# Designing a minibinder for an RTX toxin-activating lysine-acyltransferase

The target is an RTX toxin-activating lysine-acyltransferase from Pseudomonadota.

Target sequence: MKIENIDIISPELFPQETFNETEAFGALVWLWAVSPIYQHAGVQEAAVNILPVLKNGQFALFSSNGHPVAYCTWAYFDEETEWQYLQSNDVLRHSENWCSGNRMWLINWFAPFGDSRMMKRILVHLFPKREIRWLYHRGSEKGKRIMRFPALSKQ

Starting binder sequence: QLPESEEEAFDLFMQAFSAFMQTDDDEEEDEIVKKLAELAMELQQFANFFFDNFEDLLQSFLREYERQ

Modelled complex:
């Protein structure tokens, strides 16, 4: 899909469009590679974190002029999977756990070139009308801080 | 490193991110992004204490600080 000169790949948001998984993986790894945060990440770490989301299609990859610029990922948890996510990120390693229920969680928001405004302005017209949760924490404080957003979608 | 100051900056960042996600006004959005960029720069010093999706979120606003 193209919106305002931005190319968007999202199997969930545009289910009638096909995409190449290998190209999407390369684009996400490209974004990791140009960011200092991921300077020590290995191929296995990229595969463990990226491949499950490519398989479930619960992502939006944004490209400008043929270059990846940002991506966002989300999950739909049932109560049990949500509880497990509050304890550990291990649930995210299995693609099936990303769609266990109806509780929408924002998982990744990554725009290393400053494209967060563009990403938000597009996504608020495409997201389902649901409350969105976000887990934020410091190290061992996992599960202690949850941000809740009312439904962001203007659909 | 000031624990209270770091924890306050962390909470202020997430409150600003919530406001960013919800605002429709361009001028308000610009102010919030400036706040996010300033807080992200302060918190970047402690990035080794954060993991998962939070470091991605910090990185997503750091370039706005460099543009100020």

All structures and binding outcomes here are computed predictions, not experimental measurements.

## F10Y and E29R

What happens when the binder takes F10Y in helix 1 and E29R in helix 2?

The mutant is predicted to bind much more weakly, and the starting sequence remains the working design. Binder Phe10 lies against target Tyr136 and Arg138, while binder Glu29 forms salt bridges with target Lys120 and Arg121. An arginine facing those positive charges could be repelled, but the mutant has no reliable modelled position, and the added hydroxyl at position 10 may also matter.

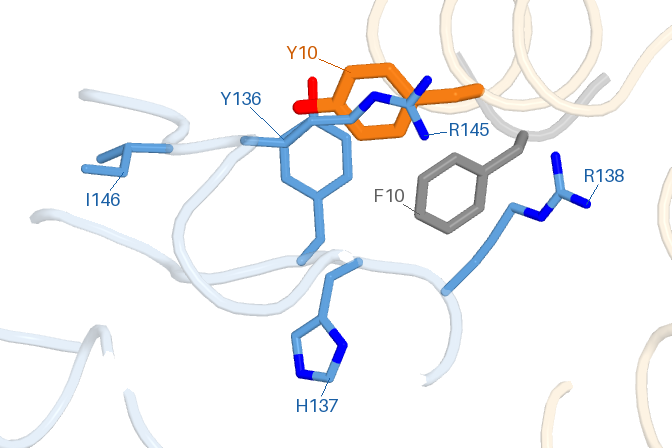
F10Y overlaid on the earlier pose near target Tyr136 and Arg138, with the old side chain gray, the new one orange and target residues blue. These views use one predicted model apiece and draw its polar contacts as dashes; a bond that most other predictions lack is treated as absent in the text.

## E6Y

How does the binder respond to E6Y in helix 1?

The change is expected to hurt and is dropped. Binder Glu6 pairs with target Arg138, whereas tyrosine finds no lasting partner. Salt bridges from elsewhere on the binder to target Arg145 and Arg121 also vanish, so the cost may reflect several lost charge pairs.

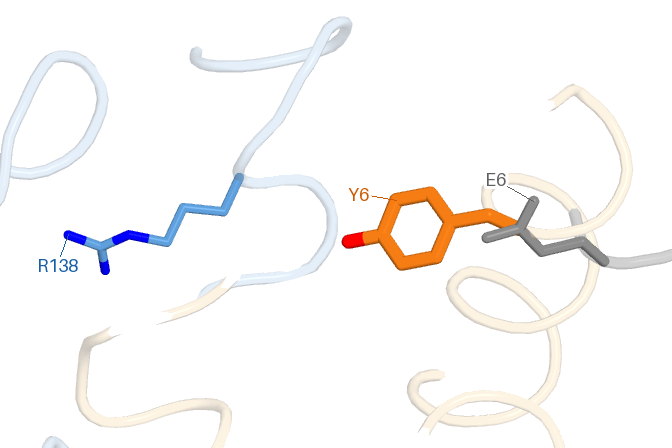
E6Y beside target Arg138.

## E6N and E29Y

What about E6N in helix 1 together with E29Y in helix 2?

Predicted binding is about the same, so the working design stays. Binder Asn6 gives up the salt bridge to target Arg138. Binder Tyr29 loses its predecessor's salt bridges too, but rests against target Arg117 and Lys120 and hydrogen-bonds to the lysine. Either these charge pairs are dispensable or the new contacts compensate.

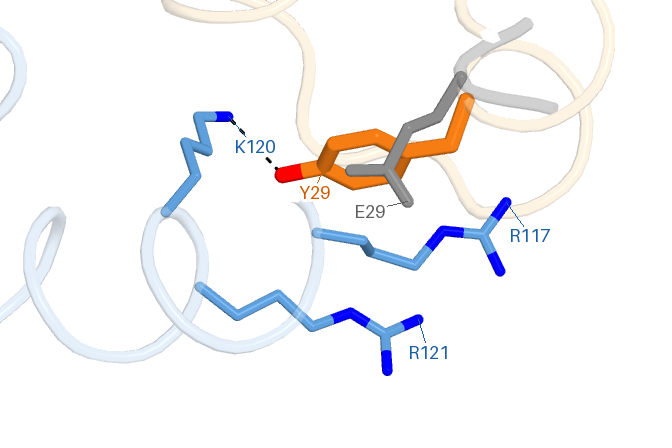
E29Y with target Arg117, Lys120 and Arg121.

## M21L and F61Y

What follows from M21L in helix 1 and F61Y in helix 3?

The pair is computed to be unfavorable and is not kept. Binder Leu21 touches the same target residues as methionine: Trp109, Lys120, Phe149 and Leu152. Binder Tyr61 still meets target Ser116. Elsewhere, a salt bridge to target Arg138 and a hydrogen bond to Ser116 disappear, but the contacts do not show which change is responsible.

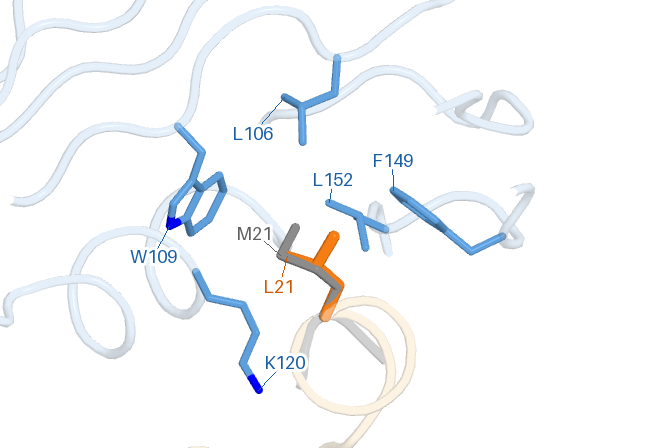
M21L among target Trp109, Lys120, Phe149 and Leu152.

## S18M and N53V

Do S18M in helix 1 and N53V in helix 3 make a difference?

They are computed to be roughly neutral, and neither is adopted. Binder Met18 lies against target Met147 and Phe149, as serine does. Binder Val53 exchanges asparagine's hydrogen bond to the backbone of target Ile107 for nonpolar contact with that residue. Added hydrophobic surface may offset the lost polar interactions.

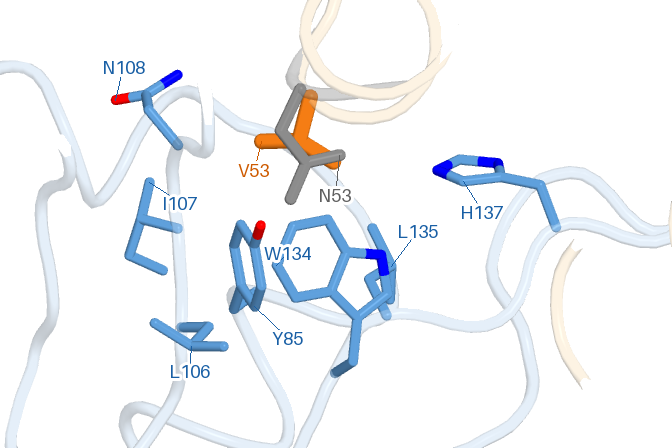
N53V near target Ile107 and Trp134.

## D24P and F49M

How do two changes in the binder's loops, D24P and F49M, fare?

They are expected to hurt greatly and are discarded. Binder Asp24 forms a salt bridge with target Lys154, while binder Phe49 has no consistent target partner. Proline removes the charge and restricts the backbone, which might distort the loop. The mutant cannot be placed with confidence, so the cause stays uncertain.

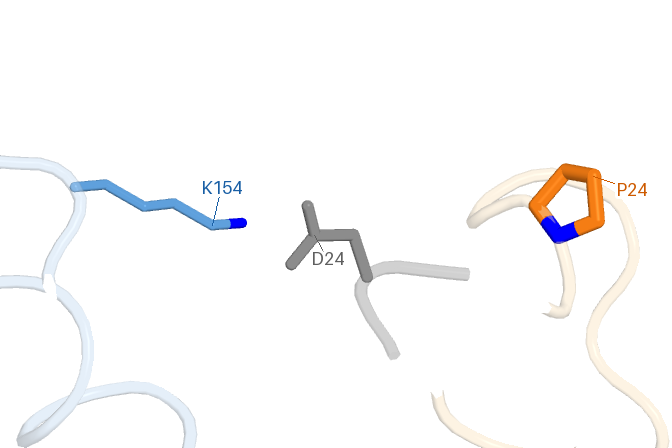
D24P overlaid on the earlier pose beside target Lys154.

## D52E and L57Q

What if helix 3 carries D52E and L57Q?

This mutant is predicted to bind more weakly and is set aside. Binder Asp52 hydrogen-bonds to target Asn89 and His137 and pairs with Lys142, but the longer glutamate only grazes target Gly139. Binder Leu57 sits against target Trp109 and Trp134, whereas polar glutamine just brushes Trp109. Either loss could account for the result.

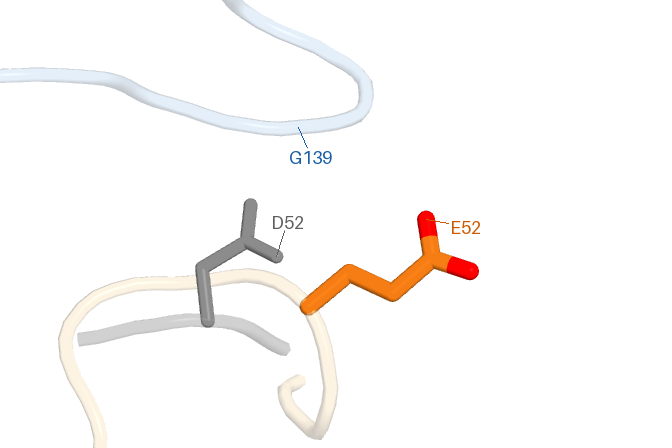
D52E near target Gly139, with the old binder overlaid on the new pose.

## V33P and E64Q

What is the effect of V33P in helix 2 with E64Q in helix 3?

The combination is computed to be strongly unfavorable, leaving the working design as it is. Both original residues engage target Arg117, Val33 by packing and Glu64 by charge. No dependable arrangement emerges for the mutant. Proline is the likelier culprit, since it cannot donate the backbone hydrogen bond that a helix needs.

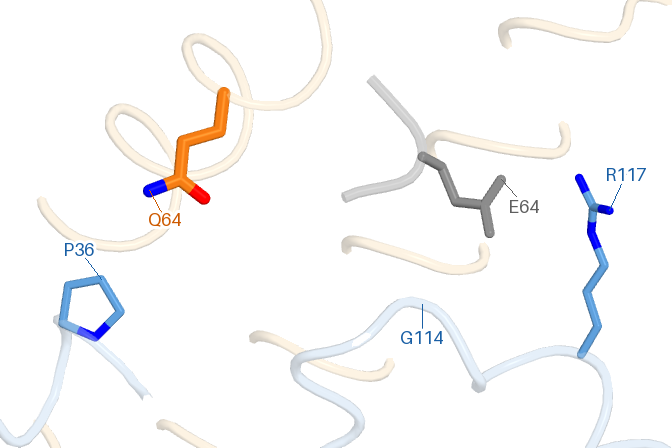
E64Q overlaid on the earlier pose near target Gly114 and Arg117.

## E29Y and S60Y

How does E29Y in helix 2 combine with S60Y in helix 3?

Predicted binding is far weaker, and both changes are dropped. Binder Ser60 tucks against the target backbone, hydrogen-bonding to Trp109 and Ala111. The mutant's own contacts are uncertain, but E29Y appeared earlier in a neutral pair. Suspicion therefore falls on Tyr60, whose ring probably cannot fit in the space that serine occupies.

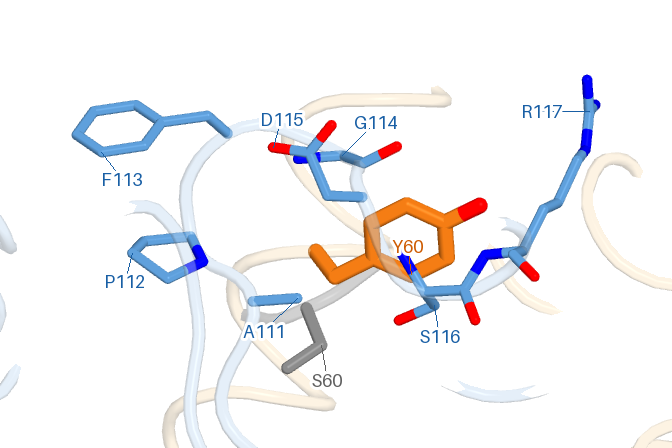
S60Y overlaid on the earlier pose along target residues Ala111 to Arg117.

## F20T and E55H

Where do F20T in helix 1 and E55H in helix 3 lead?

They are expected to hurt badly and are not carried forward. Binder Phe20 spreads across target Ser116, Arg117 and Lys120, and binder Glu55 touches target Ile37. Threonine is probably too small to replace the ring, although the histidine may share the blame, as the mutant yields no trustworthy complex to inspect.

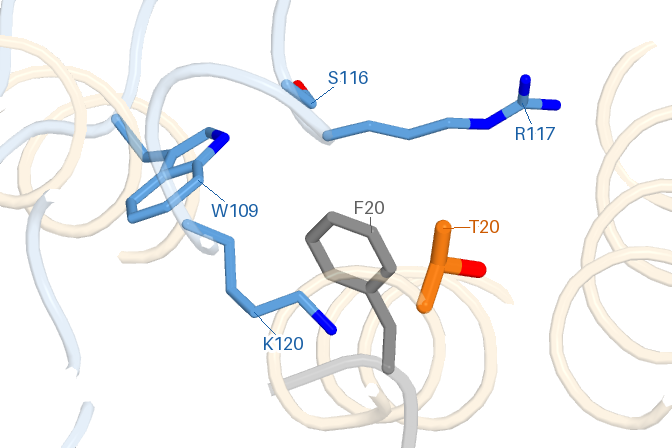
F20T overlaid on the earlier pose with target Trp109, Ser116, Arg117 and Lys120.

## S18W and E64Q

What comes of pairing S18W in helix 1 with E64Q in helix 3?

The mutant is predicted to bind more tightly and becomes the working design. Where binder Ser18 touches target Met147 and Phe149, tryptophan covers Ile132, Phe149, Pro150 and Leu152 and hydrogen-bonds to the Pro150 backbone. Binder Gln64 trades a salt bridge with target Arg117 for a hydrogen bond to the backbone of target Gly114. A broad ring plausibly suits the nonpolar patch, but either change could supply the gain.

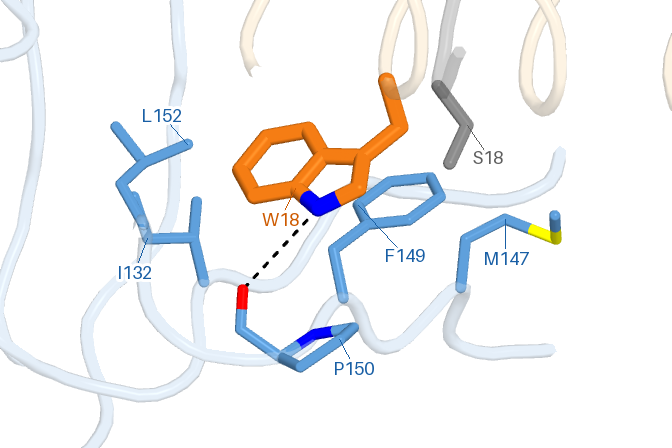
S18W with target Ile132, Met147, Phe149, Pro150 and Leu152.

## Q59E

What does adding a negative charge to helix 3 with Q59E do?

It is computed to be unfavorable, so Gln59 stays. In the working design this binder residue touches target Ile37 and Phe110, while glutamate touches Phe110 and Pro112. These nonpolar neighbors offer nothing to balance a charge, which may explain the penalty.

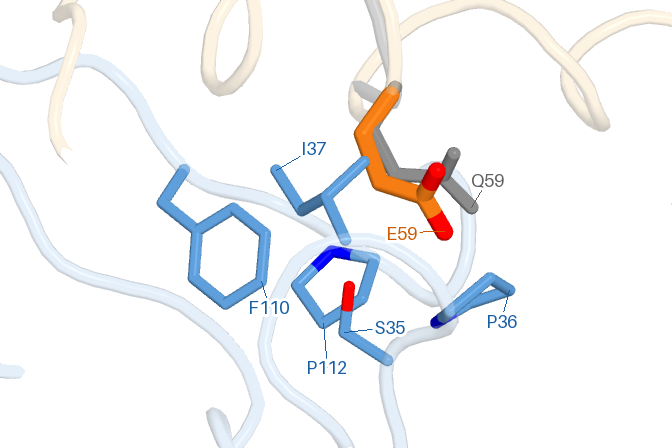
Q59E near target Ile37, Phe110 and Pro112.

## L57T

How does L57T in helix 3 compare with the working design?

The mutant is predicted to bind more weakly, and leucine is retained. Binder Thr57 keeps the contacts with target Trp109 and Trp134, so the partners alone do not explain the result. A smaller, more polar side chain probably covers those rings less well, consistent with the earlier mutant containing L57Q.

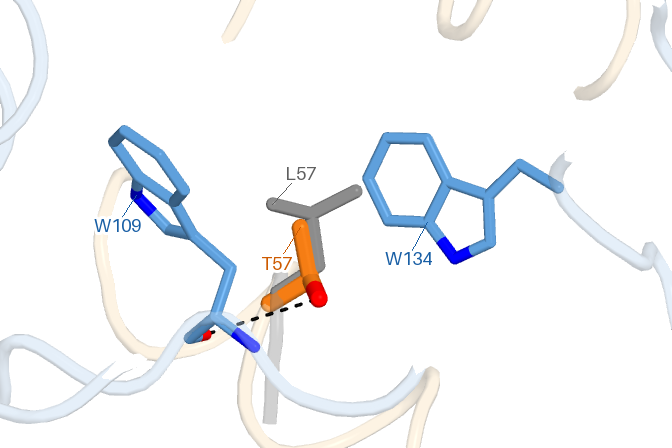
L57T beside target Trp109 and Trp134.

## W18F

Does swapping one ring for another in helix 1, W18F, matter?

Predicted binding hardly moves, and Trp18 remains. Binder Phe18 loses the hydrogen bond to the backbone of target Pro150 but lies against Met147, Phe149 and Pro150. Binder Met21 also regains contact with target Phe149. Either ring appears to serve, suggesting that the hydrogen bond is not essential.

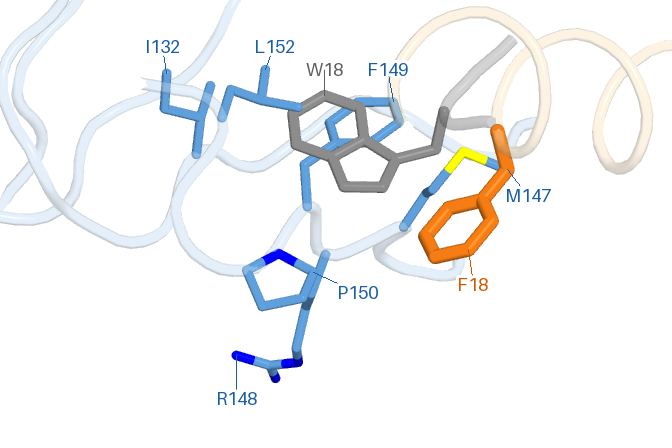
W18F with target Met147, Phe149 and Pro150.

## M21Q

What happens with M21Q in helix 1?

The change is expected to hurt severely and is rejected. Binder Met21 nestles among target Trp109, Lys120 and Leu152. Glutamine has a similar length, yet the mutant finds no convincing position on the target. Burying a polar amide in this largely nonpolar spot is probably costly.

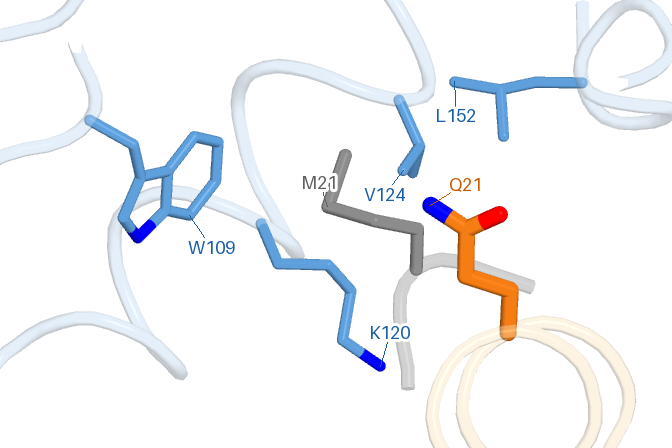
M21Q overlaid on the earlier pose among target Trp109, Lys120, Val124 and Leu152.

## M21V

And what of M21V at the same position?

It is computed to be strongly unfavorable too, so methionine stays. Binder Val21 touches target Lys120 and Leu152 but falls short of Trp109. Taken with the glutamine result, this suggests that the site needs both reach and nonpolar character.

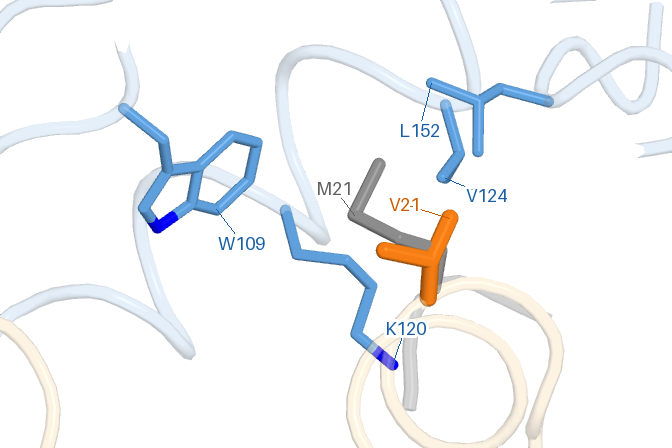
M21V among target Trp109, Lys120, Val124 and Leu152.

## F51R and D56E

How does the binder fare with F51R in the loop before helix 3 and D56E within that helix?

The pair is expected to help, and both changes join the working design. Binder Phe51 rests on target Tyr38, Ala41 and Glu45. Arginine occupies a different site, hydrogen-bonding to target Asn89 and the backbones of Tyr85, Leu86 and Ser88. Its several donors are well suited to a cluster of carbonyl oxygens.

Binder Glu56 preserves aspartate's hydrogen bonds to target Tyr38 and Asn108 and adds one to Tyr71, presumably through its extra length. Both changes enrich the polar network, and their contributions cannot be separated.

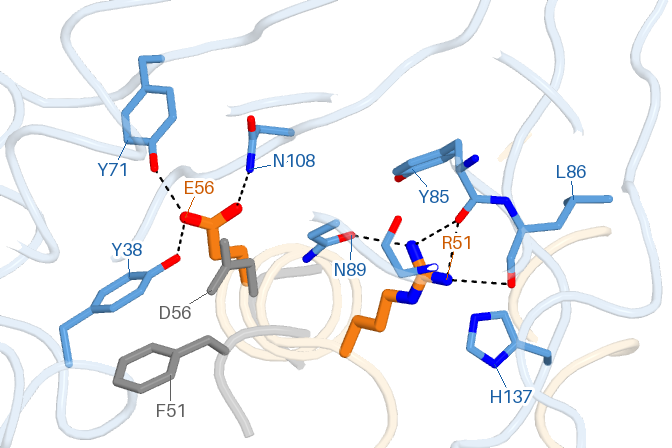
F51R and D56E with target Tyr38, Tyr71, Tyr85, Leu86, Ser88, Asn89 and Asn108, with the old binder overlaid on the new pose.

## N48Q and F50I

What do N48Q and F50I do in that same loop?

The mutant is predicted to bind much more weakly and is dropped. Binder Asn48 has no regular target contact, while binder Phe50 leans on target His137. Replacing the ring with a branched side chain might disturb that contact or the loop's shape, but no reliable complex is available to settle it.

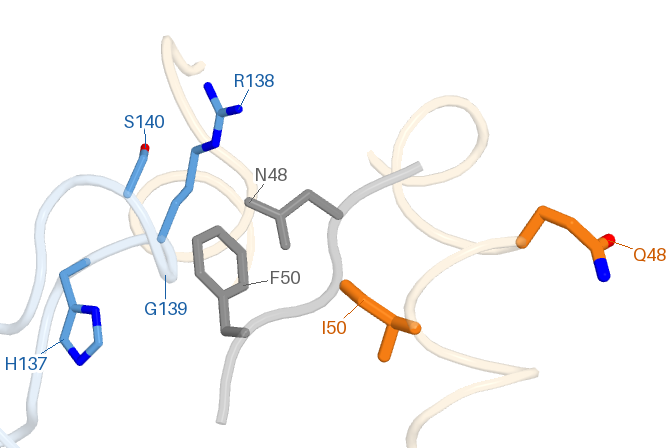
N48Q and F50I overlaid on the earlier pose near target His137 and Arg138.

## R63A

What is the result of shortening a helix 3 side chain with R63A?

The change is computed to be favorable and is kept. In the working design, binder Arg63 has no stable target partner, whereas alanine sits against target Phe113. A small, helix-favoring residue may let the binder settle closer to this target loop. The gain comes despite lost backbone hydrogen bonds from binder Leu57 and Ser60 to target Trp109 and Ser116, respectively.

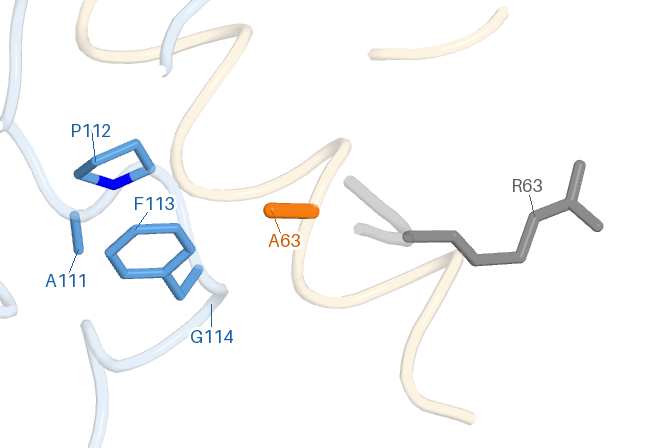
R63A near target Pro112, Phe113 and Gly114.

## What this target wants from a binder

The best design overall carries S18W, F51R, D56E, R63A and E64Q. It is predicted to bind much more tightly than the start, with a confidently modelled interface.

Final binder sequence: QLPESEEEAFDLFMQAFWAFMQTDDDEEEDEIVKKLAELAMELQQFANFFRDNFEELLQSFLAQYERQ

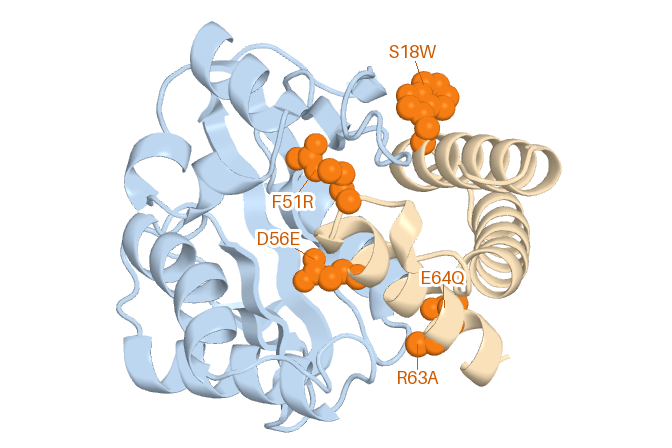
The final complex, with the target pale blue, the binder pale orange and side chains that differ from the start as orange spheres.

Along binder helix 1, the predictions favor large nonpolar side chains. Met21, which reaches target Trp109, has the clearest support, and either tryptophan or phenylalanine suits position 18 beside target Phe149. Binder Phe10, Met14, Phe17 and Phe20 complete this face, though none is tested alone. In helix 2, binder Asp26, Glu29 and Asp30 complement the patch formed by target Arg117, Lys120 and Arg121, although tyrosine at 29 is tolerated in one pairing.

In and before helix 3, the predictions favor Arg51 and Glu56 together for hydrogen bonding, leucine at 57 against target Trp109 and Trp134, and neutral glutamine at 59. Small residues appear to suit positions 60 and 63, next to target Ala111 and Phe113, with binder Gln64 alongside at target Gly114.

The predictions argue against shorter or polar replacements at binder positions 21 and 57, a negative charge at 59 and tyrosine at 6. With less certainty, because the changes come in pairs, they also discourage proline at 24 or 33, a positive charge at 29, bulk at 60 and loss of the rings at 20 and 50.